# A nanobody against a bacterial VOC domain-containing protein

Target sequence: MQIRHVIIKVDDQDKALAFYTSVLGFRKSQDRPGRVRWLTVASPRGPKGVELVLESNAHAPARASQKALYDAVFPAAILSTKDIAAEYQRLKGLGVKFRGKPKKMGSSTFVFFDDTCGNYIVLLQSEP

Starting nanobody, numbered sequentially along the chain: QVQLVESGGGVVQPGRSLRLSCAASGSILGDFVMGWYRQAPGKQRELVASIISILGMINYADSVKGRFTISRDNSKNTMYLQMNSLKPEDTAVYYCYANDRWDSTDPDDSDDIYWGQGTQVTVSS

Modelled complex:
Amino acid sequence: MQIRHVIIKVDDQDKALAFYTSVLGFRKSQDRPGRVRWLTVASPRGPKGVELVLESNAHAPARASQKALYDAVFPAAILSTKDIAAEYQRLKGLGVKFRGKPKKMGSSTFVFFDDTCGNYIVLLQSEP
Amino acid sequence: QVQLVESGGGVVQPGRSLRLSCAASGSILGDFVMGWYRQAPGKQRELVASIISILGMINYADSVKGRFTISRDNSKNTMYLQMNSLKPEDTAVYYCYANDRWDSTDPDDSDDIYWGQGTQVTVSS
């Protein structure tokens, strides 16, 4: 058993694709049309074979659940970086909205950002 | 708005235990860091322990590691500090806090730190 696909709900798949590729620096991996569009992105920095599924929140229960978590600032995903200070400055320069500055807590540093798709995401740096 | 109320302070002998509670009212958001500071007479307020439950992150001051345990009960909106093997050096006023750092337009605009009133812990023979 392997982790291959992790689902994140998004309000607009084209907007999500643009944000996750042009802003976050992921690459489009799969894009299959149909009744349910299968849209995935992957990090060019790995790990290999792991993809994020940008899945529509078109059903009312999915929208309501996503909104409740967003309003409470519960993160939909945690994304890792080796240099959170550099990523914060790069993403801030591209207009990404952050909840404050990166905060160090023990050996980790984190910050929350808005993916514009109905989610908060944590950017995390863990020290070795 | 967030309001914090501490309880559980008192006078104890060295080597004994106390459990502090911090009851929170209002909305504690997922990105809030909560915790405990203490201030001994004539000293600056120092961090004891902090927690952000949604990320599973806890931090302790070196002076309390292995003796103190921070925890949170989200169903009661209450945070705890279990203080074991108390020493005279632990004598201080203990403050519960919650920290909100957010602004969609200016990430440095928020300086909201919510403090409790403090509870006295005295460790003496």

Every structure and outcome here is a computational prediction, not a laboratory measurement.

## Around target Arg99

The first candidate changes binder Ile58 to Val in CDR2 and Arg101 to Pro in CDR3. Ile58 grazes the target's Met105, and Arg101 its Arg99, Gly100 and Lys103. After these substitutions, the predicted affinity is higher, and this candidate becomes the incumbent. Val58 stays peripheral, while Pro101 settles against target Arg99. Removing a positive charge beside basic residues may help, though neither substitution is tested alone.

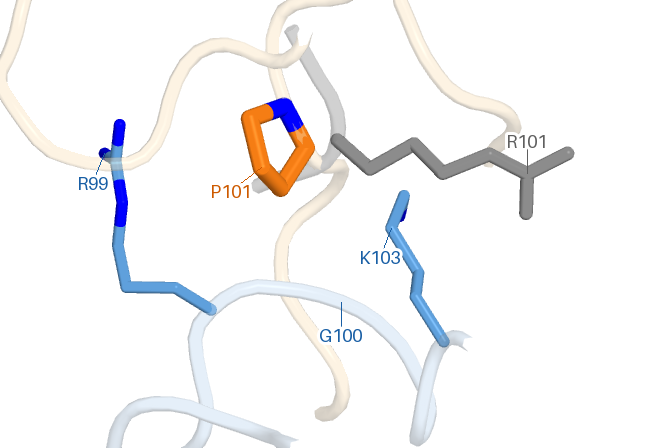
Binder Arg101 to Pro near target Arg99, Gly100 and Lys103, with the old side chain gray, the new one orange and target residues blue. Each close-up shows one of several predicted models, with close polar atoms joined by dashes; a bond that most other predictions lack is treated as absent in the text.

Next, binder Asp31 goes to Asn in CDR1 and Thr105 to Asp in CDR3. Asp31 lies against the target's Val73 and Phe112 and forms a salt bridge with its Arg99; Thr105 touches target Lys97. Under these substitutions, the modelled affinity moves sharply downward, and the incumbent stays. No reliable binding arrangement emerges. Asn resembles Asp in shape but is neutral, so losing the salt bridge is a plausible cause.

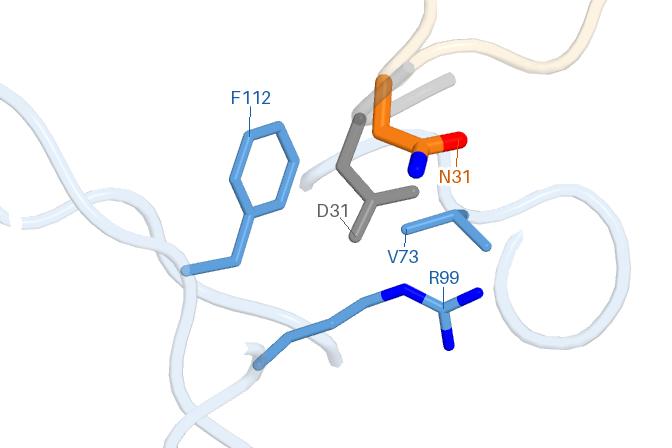
Binder Asp31 to Asn, with target Val73, Arg99 and Phe112.

## CDR2 and the target's strands

Binder Ile28 now becomes Ser, and Ile52 becomes Phe. Ile28 has no lasting contact, whereas Ile52 rests on the target's Met105, Phe110 and Phe112. With both in place, the binder is predicted to underperform the incumbent badly. Phe52 keeps those partners, but CDR1 loses its hold on target Ala72 and Val73, including the backbone hydrogen bond from binder Gly30. The bulkier ring may shift the binder, or Ser28 may loosen CDR1.

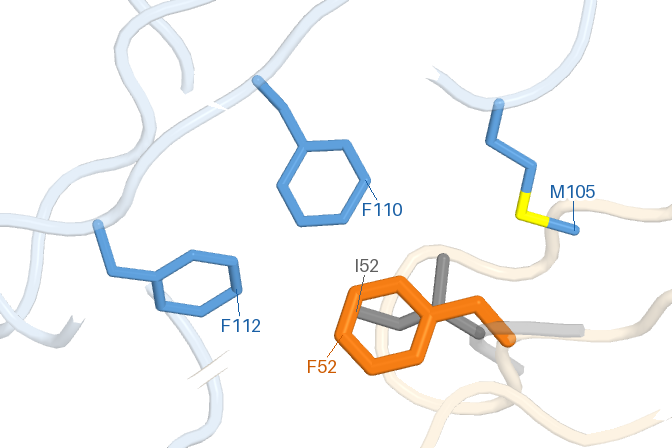
Binder Ile52 to Phe, with target Met105, Phe110 and Phe112.

The following candidate combines binder Asp31 to Thr, Ile52 to Val, Leu55 to Phe and Asp100 to Phe. Both aspartates pair with target Arg99, while Ile52 and Leu55 cover the hydrophobic patch around target Phe110 and Phe112. After these substitutions, the computed affinity is far lower, and the candidate is dropped. Its placement on the target is uncertain. It probably suffers from removing Arg99's acidic partners while also reshaping the hydrophobic contact.

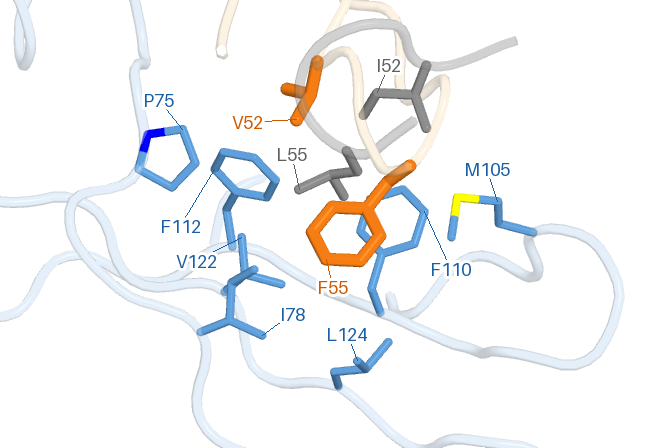
Binder Leu55 to Phe and Ile52 to Val, with target Ile78, Met105, Phe110, Phe112 and Val122.

Binder Met57 goes to His and Trp102 to Glu. Met57 touches the target's Ser108 and Leu124; Trp102 lies along its Gly100 and Lys101, with a backbone hydrogen bond to Gly100. Under this pair, the expected affinity falls steeply, leaving the incumbent unchanged. His57 meets target Phe110, and Glu102 bridges to target Arg99, but the hydrogen bond and binder Pro101's contact with Arg99 vanish. A new salt bridge apparently cannot offset the lost fit.

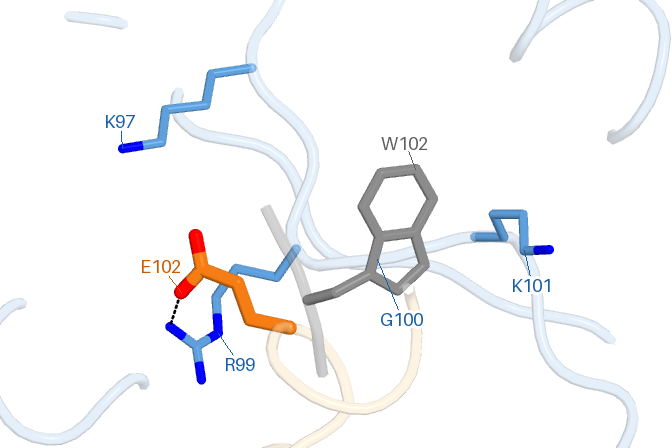
Binder Trp102 to Glu, with target Lys97, Arg99, Gly100 and Lys101.

## The target's loops and Lys103

This candidate changes binder Ile54 to Val, Asn99 to Asp, Trp102 to Tyr and Asp103 to Glu. Ile54 sits against the target's Phe74 and Pro75, Asn99 skims its Lys103, Trp102 follows its Gly100 and Lys101, and Asp103 brushes its Phe98. With these in place, the binder is predicted to outbind the incumbent, and replaces it. Val54 keeps the same partners, Tyr102 moves onto target Arg99, and Glu103 finds no stable partner. Asp99 gains a salt bridge with target Lys103, an attractive but unisolated explanation.

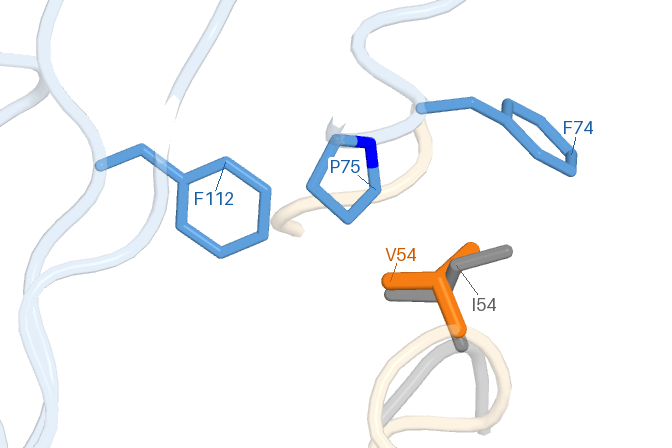
Binder Ile54 to Val, with target Phe74, Pro75 and Phe112.

Next come binder Asp31 to Tyr, Val54 to Thr, Asp99 to Gln and Tyr102 to Gly. Asp31 and Tyr102 engage the target's Arg99, Val54 its Phe74 and Pro75, and Asp99 its Lys103. After these substitutions, the predicted affinity is much lower, so the incumbent stands. No dependable complex is modelled. Lost charge pairing, a hydroxyl against a nonpolar surface and the missing ring could all contribute.

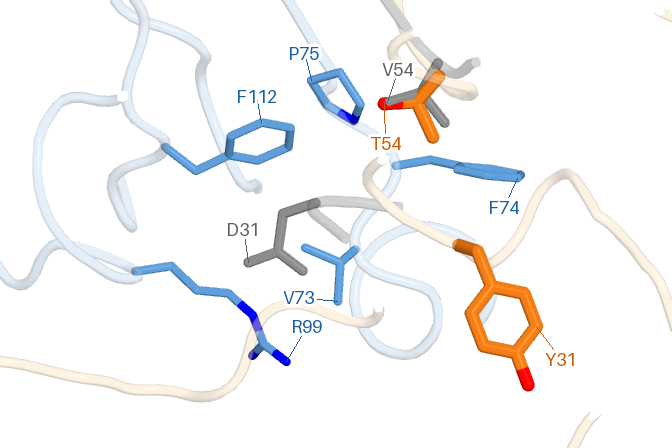
Binder Val54 to Thr and Asp31 to Tyr, with target Val73, Phe74, Pro75, Arg99 and Phe112.

Binder Gly30 becomes Glu, Asp31 becomes Asn, Leu55 becomes Gly and Asp99 becomes Thr. Gly30 hydrogen-bonds to the backbone of target Ala72, the aspartates pair with the target's Arg99 and Lys103, and Leu55 nestles among its Ile78, Phe110, Phe112 and Val122. Under these substitutions, the computed affinity drops a long way, and none is kept. The binder cannot be placed reliably, plausibly because it gives up both salt bridges and a hydrophobic anchor.

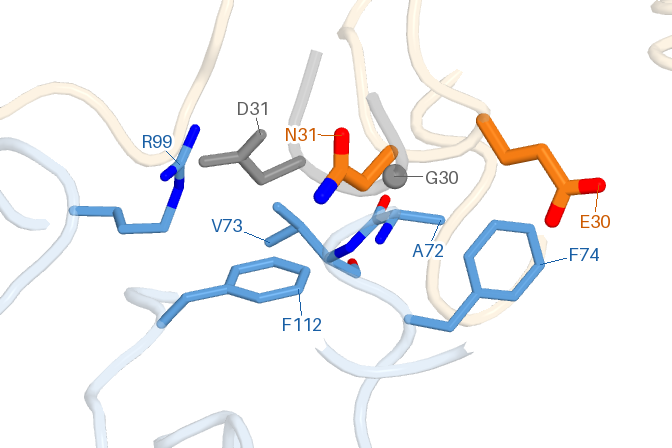
Binder Asp31 to Asn and Gly30 to Glu, overlaid on the earlier design's pose, with target Ala72, Val73, Phe74, Arg99 and Phe112.

Now binder Val54 goes to Leu and Pro101 to Gly. Val54 touches the target's Phe74 and Pro75, while Pro101 only skirts its Arg99, Gly100 and Lys103. With this pair in place, the binder is expected to fall far short of the incumbent. Leu54 reaches only Phe74, Gly101 remains marginal, and binder Asp111 loses its salt bridge to target Lys103. Trading rigid proline for flexible glycine may unsettle CDR3, though Leu54 could share the blame.

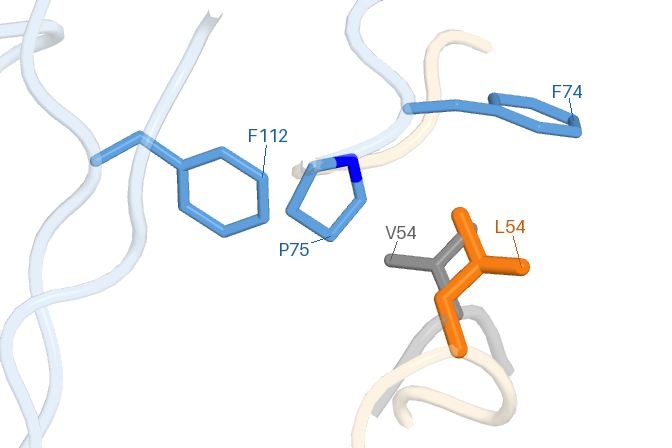
Binder Val54 to Leu, with target Phe74, Pro75 and Phe112.

## The surface around target Phe110

Binder Leu55 changes to Asn and Val58 to Pro. Leu55 contacts the target's Ile78, Phe110, Phe112 and Val122; Val58 just reaches its Met105. After these substitutions, the modelled affinity is far lower, and the incumbent remains. Asn55 merely brushes Ile78, Pro58 sits clear, and binder Met57 slips from target Met105 and Phe110 to Leu124. A polar amide probably suits this greasy patch poorly, and proline may distort CDR2.

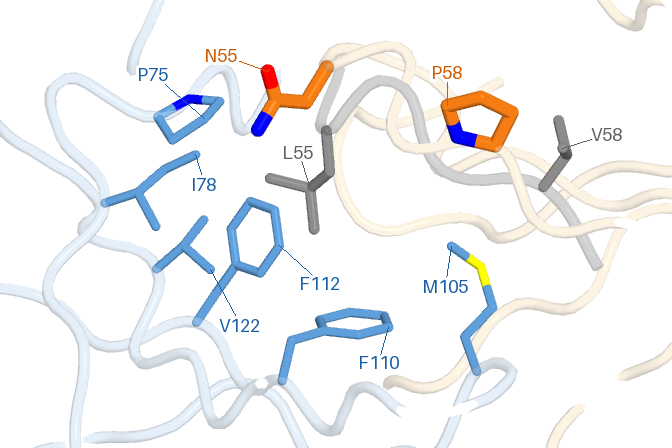
Binder Leu55 to Asn and Val58 to Pro, with target Ile78, Met105, Phe110, Phe112 and Val122.

Another candidate takes binder Ser50 to Tyr, Ile51 to Val, Ile52 to Tyr and Met57 to Trp. Ser50 and Ile51 graze target Met105, while Ile52 and Met57 press against both it and target Phe110. Under these substitutions, the predicted affinity moves strongly downward, and the candidate is set aside. It has no trustworthy docked position. Several large rings may overcrowd a surface that slimmer side chains already cover.

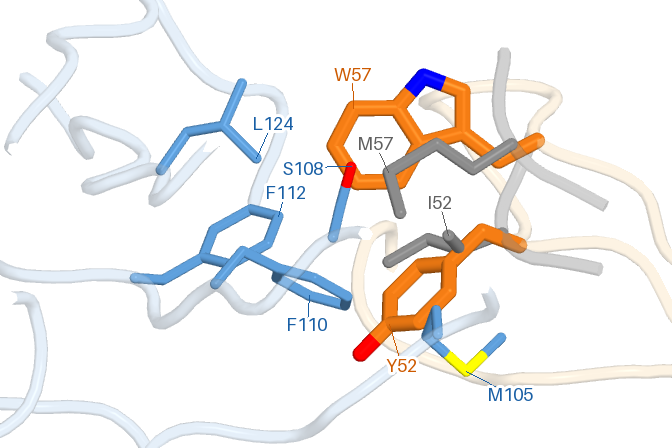
Binder Ile52 to Tyr and Met57 to Trp, with target Met105, Ser108, Phe110, Phe112 and Leu124.

## Where CDR1 and CDR3 meet the target

Binder Leu29 goes to Val, Gly30 to Asp, Asp31 to Asn and Asp111 to Lys. Leu29 and Gly30 hold the target's Ala72–Val73 stretch, while Asp31 and Asp111 pair with its Arg99 and Lys103, respectively. With these in place, the binder is predicted to trail the incumbent widely. Val29 hardly reaches Ala72, and Asp30 touches target Phe74 but lacks the backbone hydrogen bond. Asn31 keeps target Val73 and Phe112 without bridging to Arg99, and Lys111 disengages. The lost charge pairing is a likely contributor.

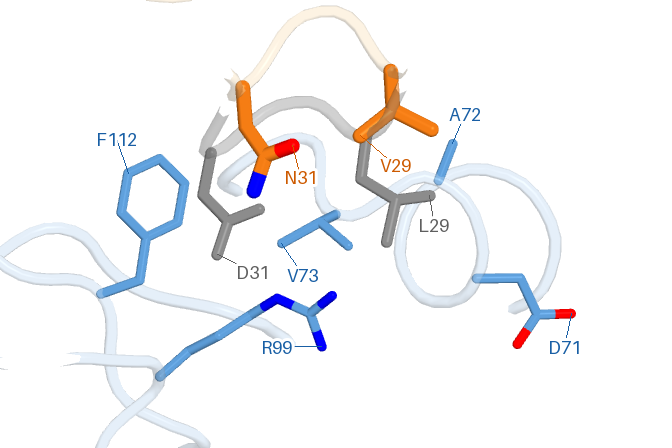
Binder Asp31 to Asn and Leu29 to Val, with target Ala72, Val73, Arg99 and Phe112.

Binder Asp31 next becomes Met, and Asp100 becomes Arg. Asp31 forms its salt bridge with target Arg99, which Asp100 touches only lightly. After these substitutions, the expected affinity is much lower, and both are discarded. The binding arrangement is unresolved. Removing acids and adding a positive charge beside that arginine plausibly turns attraction into repulsion.

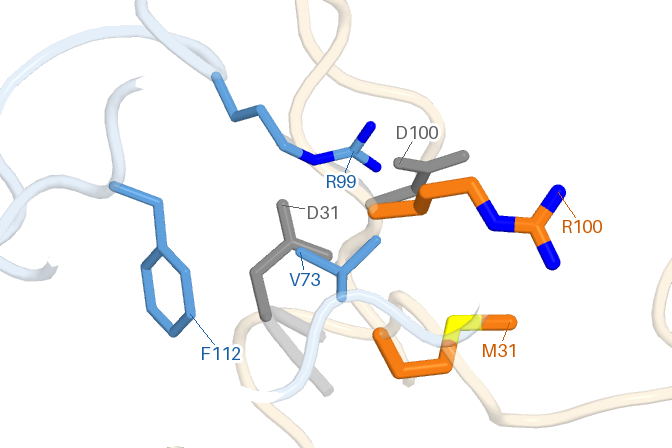
Binder Asp31 to Met and Asp100 to Arg, overlaid on the earlier design's pose, with target Val73, Arg99 and Phe112.

The next candidate changes binder Asp100 to Glu and Thr105 to Asp. Asp100 skims target Arg99, and Thr105 has no consistent partner in the incumbent. Under this pair, the computed affinity moves upward, making this the new incumbent. Glu100 stays off the target, but Asp105 forms salt bridges with its Lys92 and Lys97. Binder Tyr102 shifts to bond with the backbone of target Gly100, and binder Pro101 returns to Arg99. The lysine pairing is the likeliest benefit, which also points to Asn31 as the problem when Asp105 first appeared.

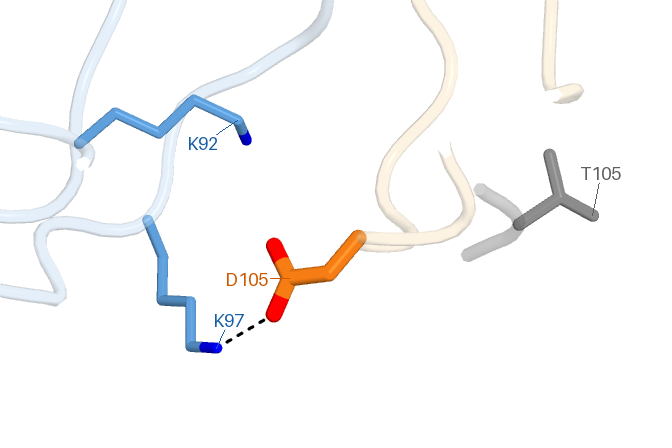
Binder Thr105 to Asp, with the old binder overlaid on the new pose, beside target Lys92 and Lys97.

Binder Val54 goes to Leu, Asn59 to Tyr, Asp99 to Glu and Tyr102 to Ser. Val54 touches the target's Phe74 and Pro75, Asn59 its Met105 and Gly106, Asp99 its Lys103, and Tyr102 its Gly100 and Lys101. With these in place, the binder is predicted to underperform the incumbent. Leu54, Tyr59 and Glu99 preserve those contacts. Ser102 keeps the backbone hydrogen bond but not the packing, and binder Asp105 loses its bridge to target Lys97. The aromatic ring may help seat CDR3.

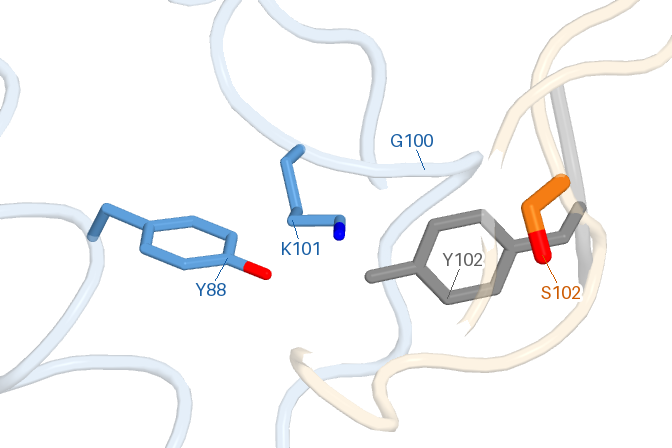
Binder Tyr102 to Ser, with target Tyr88, Gly100 and Lys101.

Binder Leu29 becomes Ala, Leu55 becomes Phe, and Asp99 and Glu103 each become Asn. Leu29 covers the target's Ala72 and Val73, Leu55 fills its hydrophobic patch, and the acids pair with its Lys103 and Arg99, respectively. After these substitutions, the modelled affinity is lower, and the incumbent holds. Ala29 loses Ala72, Phe55 loses target Ile78, and the salt bridges give way to a hydrogen bond from Asn99 and simple contact from Asn103. These modest losses probably add up.

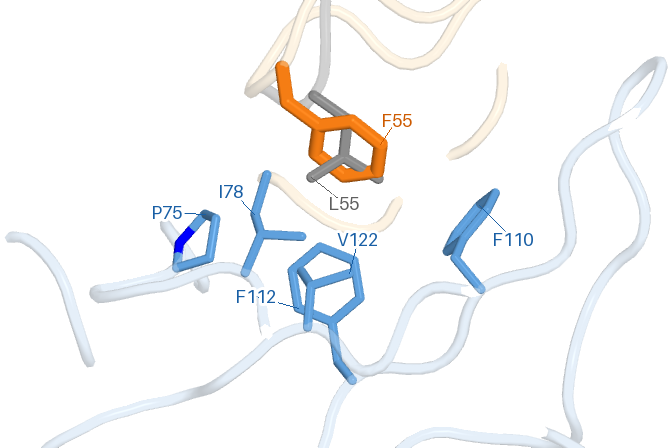
Binder Leu55 to Phe, with target Pro75, Ile78, Phe110, Phe112 and Val122.

## The whole interface

The best design carries Ile54 to Val, Ile58 to Val, Asn99 to Asp, Asp100 to Glu, Arg101 to Pro, Trp102 to Tyr, Asp103 to Glu and Thr105 to Asp. It is predicted to bind far better than the start, with a confidently modelled interface.

Final sequence: QVQLVESGGGVVQPGRSLRLSCAASGSILGDFVMGWYRQAPGKQRELVASIISVLGMVNYADSVKGRFTISRDNSKNTMYLQMNSLKPEDTAVYYCYADEPYESDDPDDSDDIYWGQGTQVTVSS

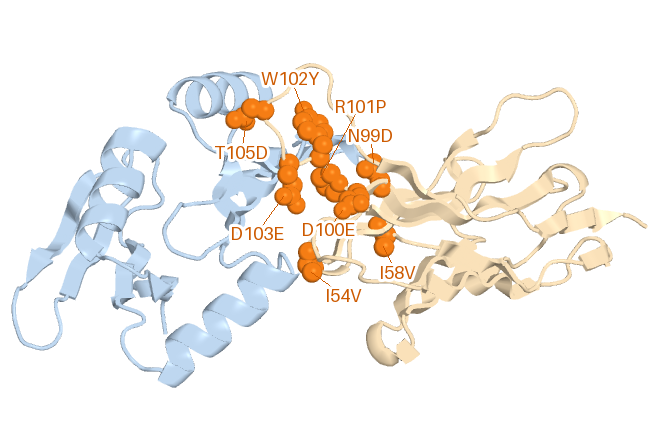
The final complex, with the target pale blue, the binder pale orange and side chains that differ from the start as orange spheres.

The predictions favor a hydrophobic center bordered by acids. In CDR2, the binder's aliphatic Ile52 and Leu55 and flexible Met57 cover the target's Ile78, Met105, Phe110, Phe112 and Val122, while Val54 meets its Phe74 and Pro75. In CDR1, Leu29 and Gly30 hold target Ala72 and Val73. The binder's Asp31 and Glu103 pair with target Arg99, Asp99 and Asp111 with target Lys103, and Asp105 with target Lys92 and Lys97. Rigid Pro101 and aromatic Tyr102 fit along the target's Arg99–Lys101 stretch.

Because substitutions always come in groups, individual roles remain inferences. Still, every candidate that replaces binder Asp31 fares far worse. The predictions also disfavor large rings at binder positions 52, 55 and 57, a polar or absent side chain at 55, and positive charges facing the target's arginine and lysines.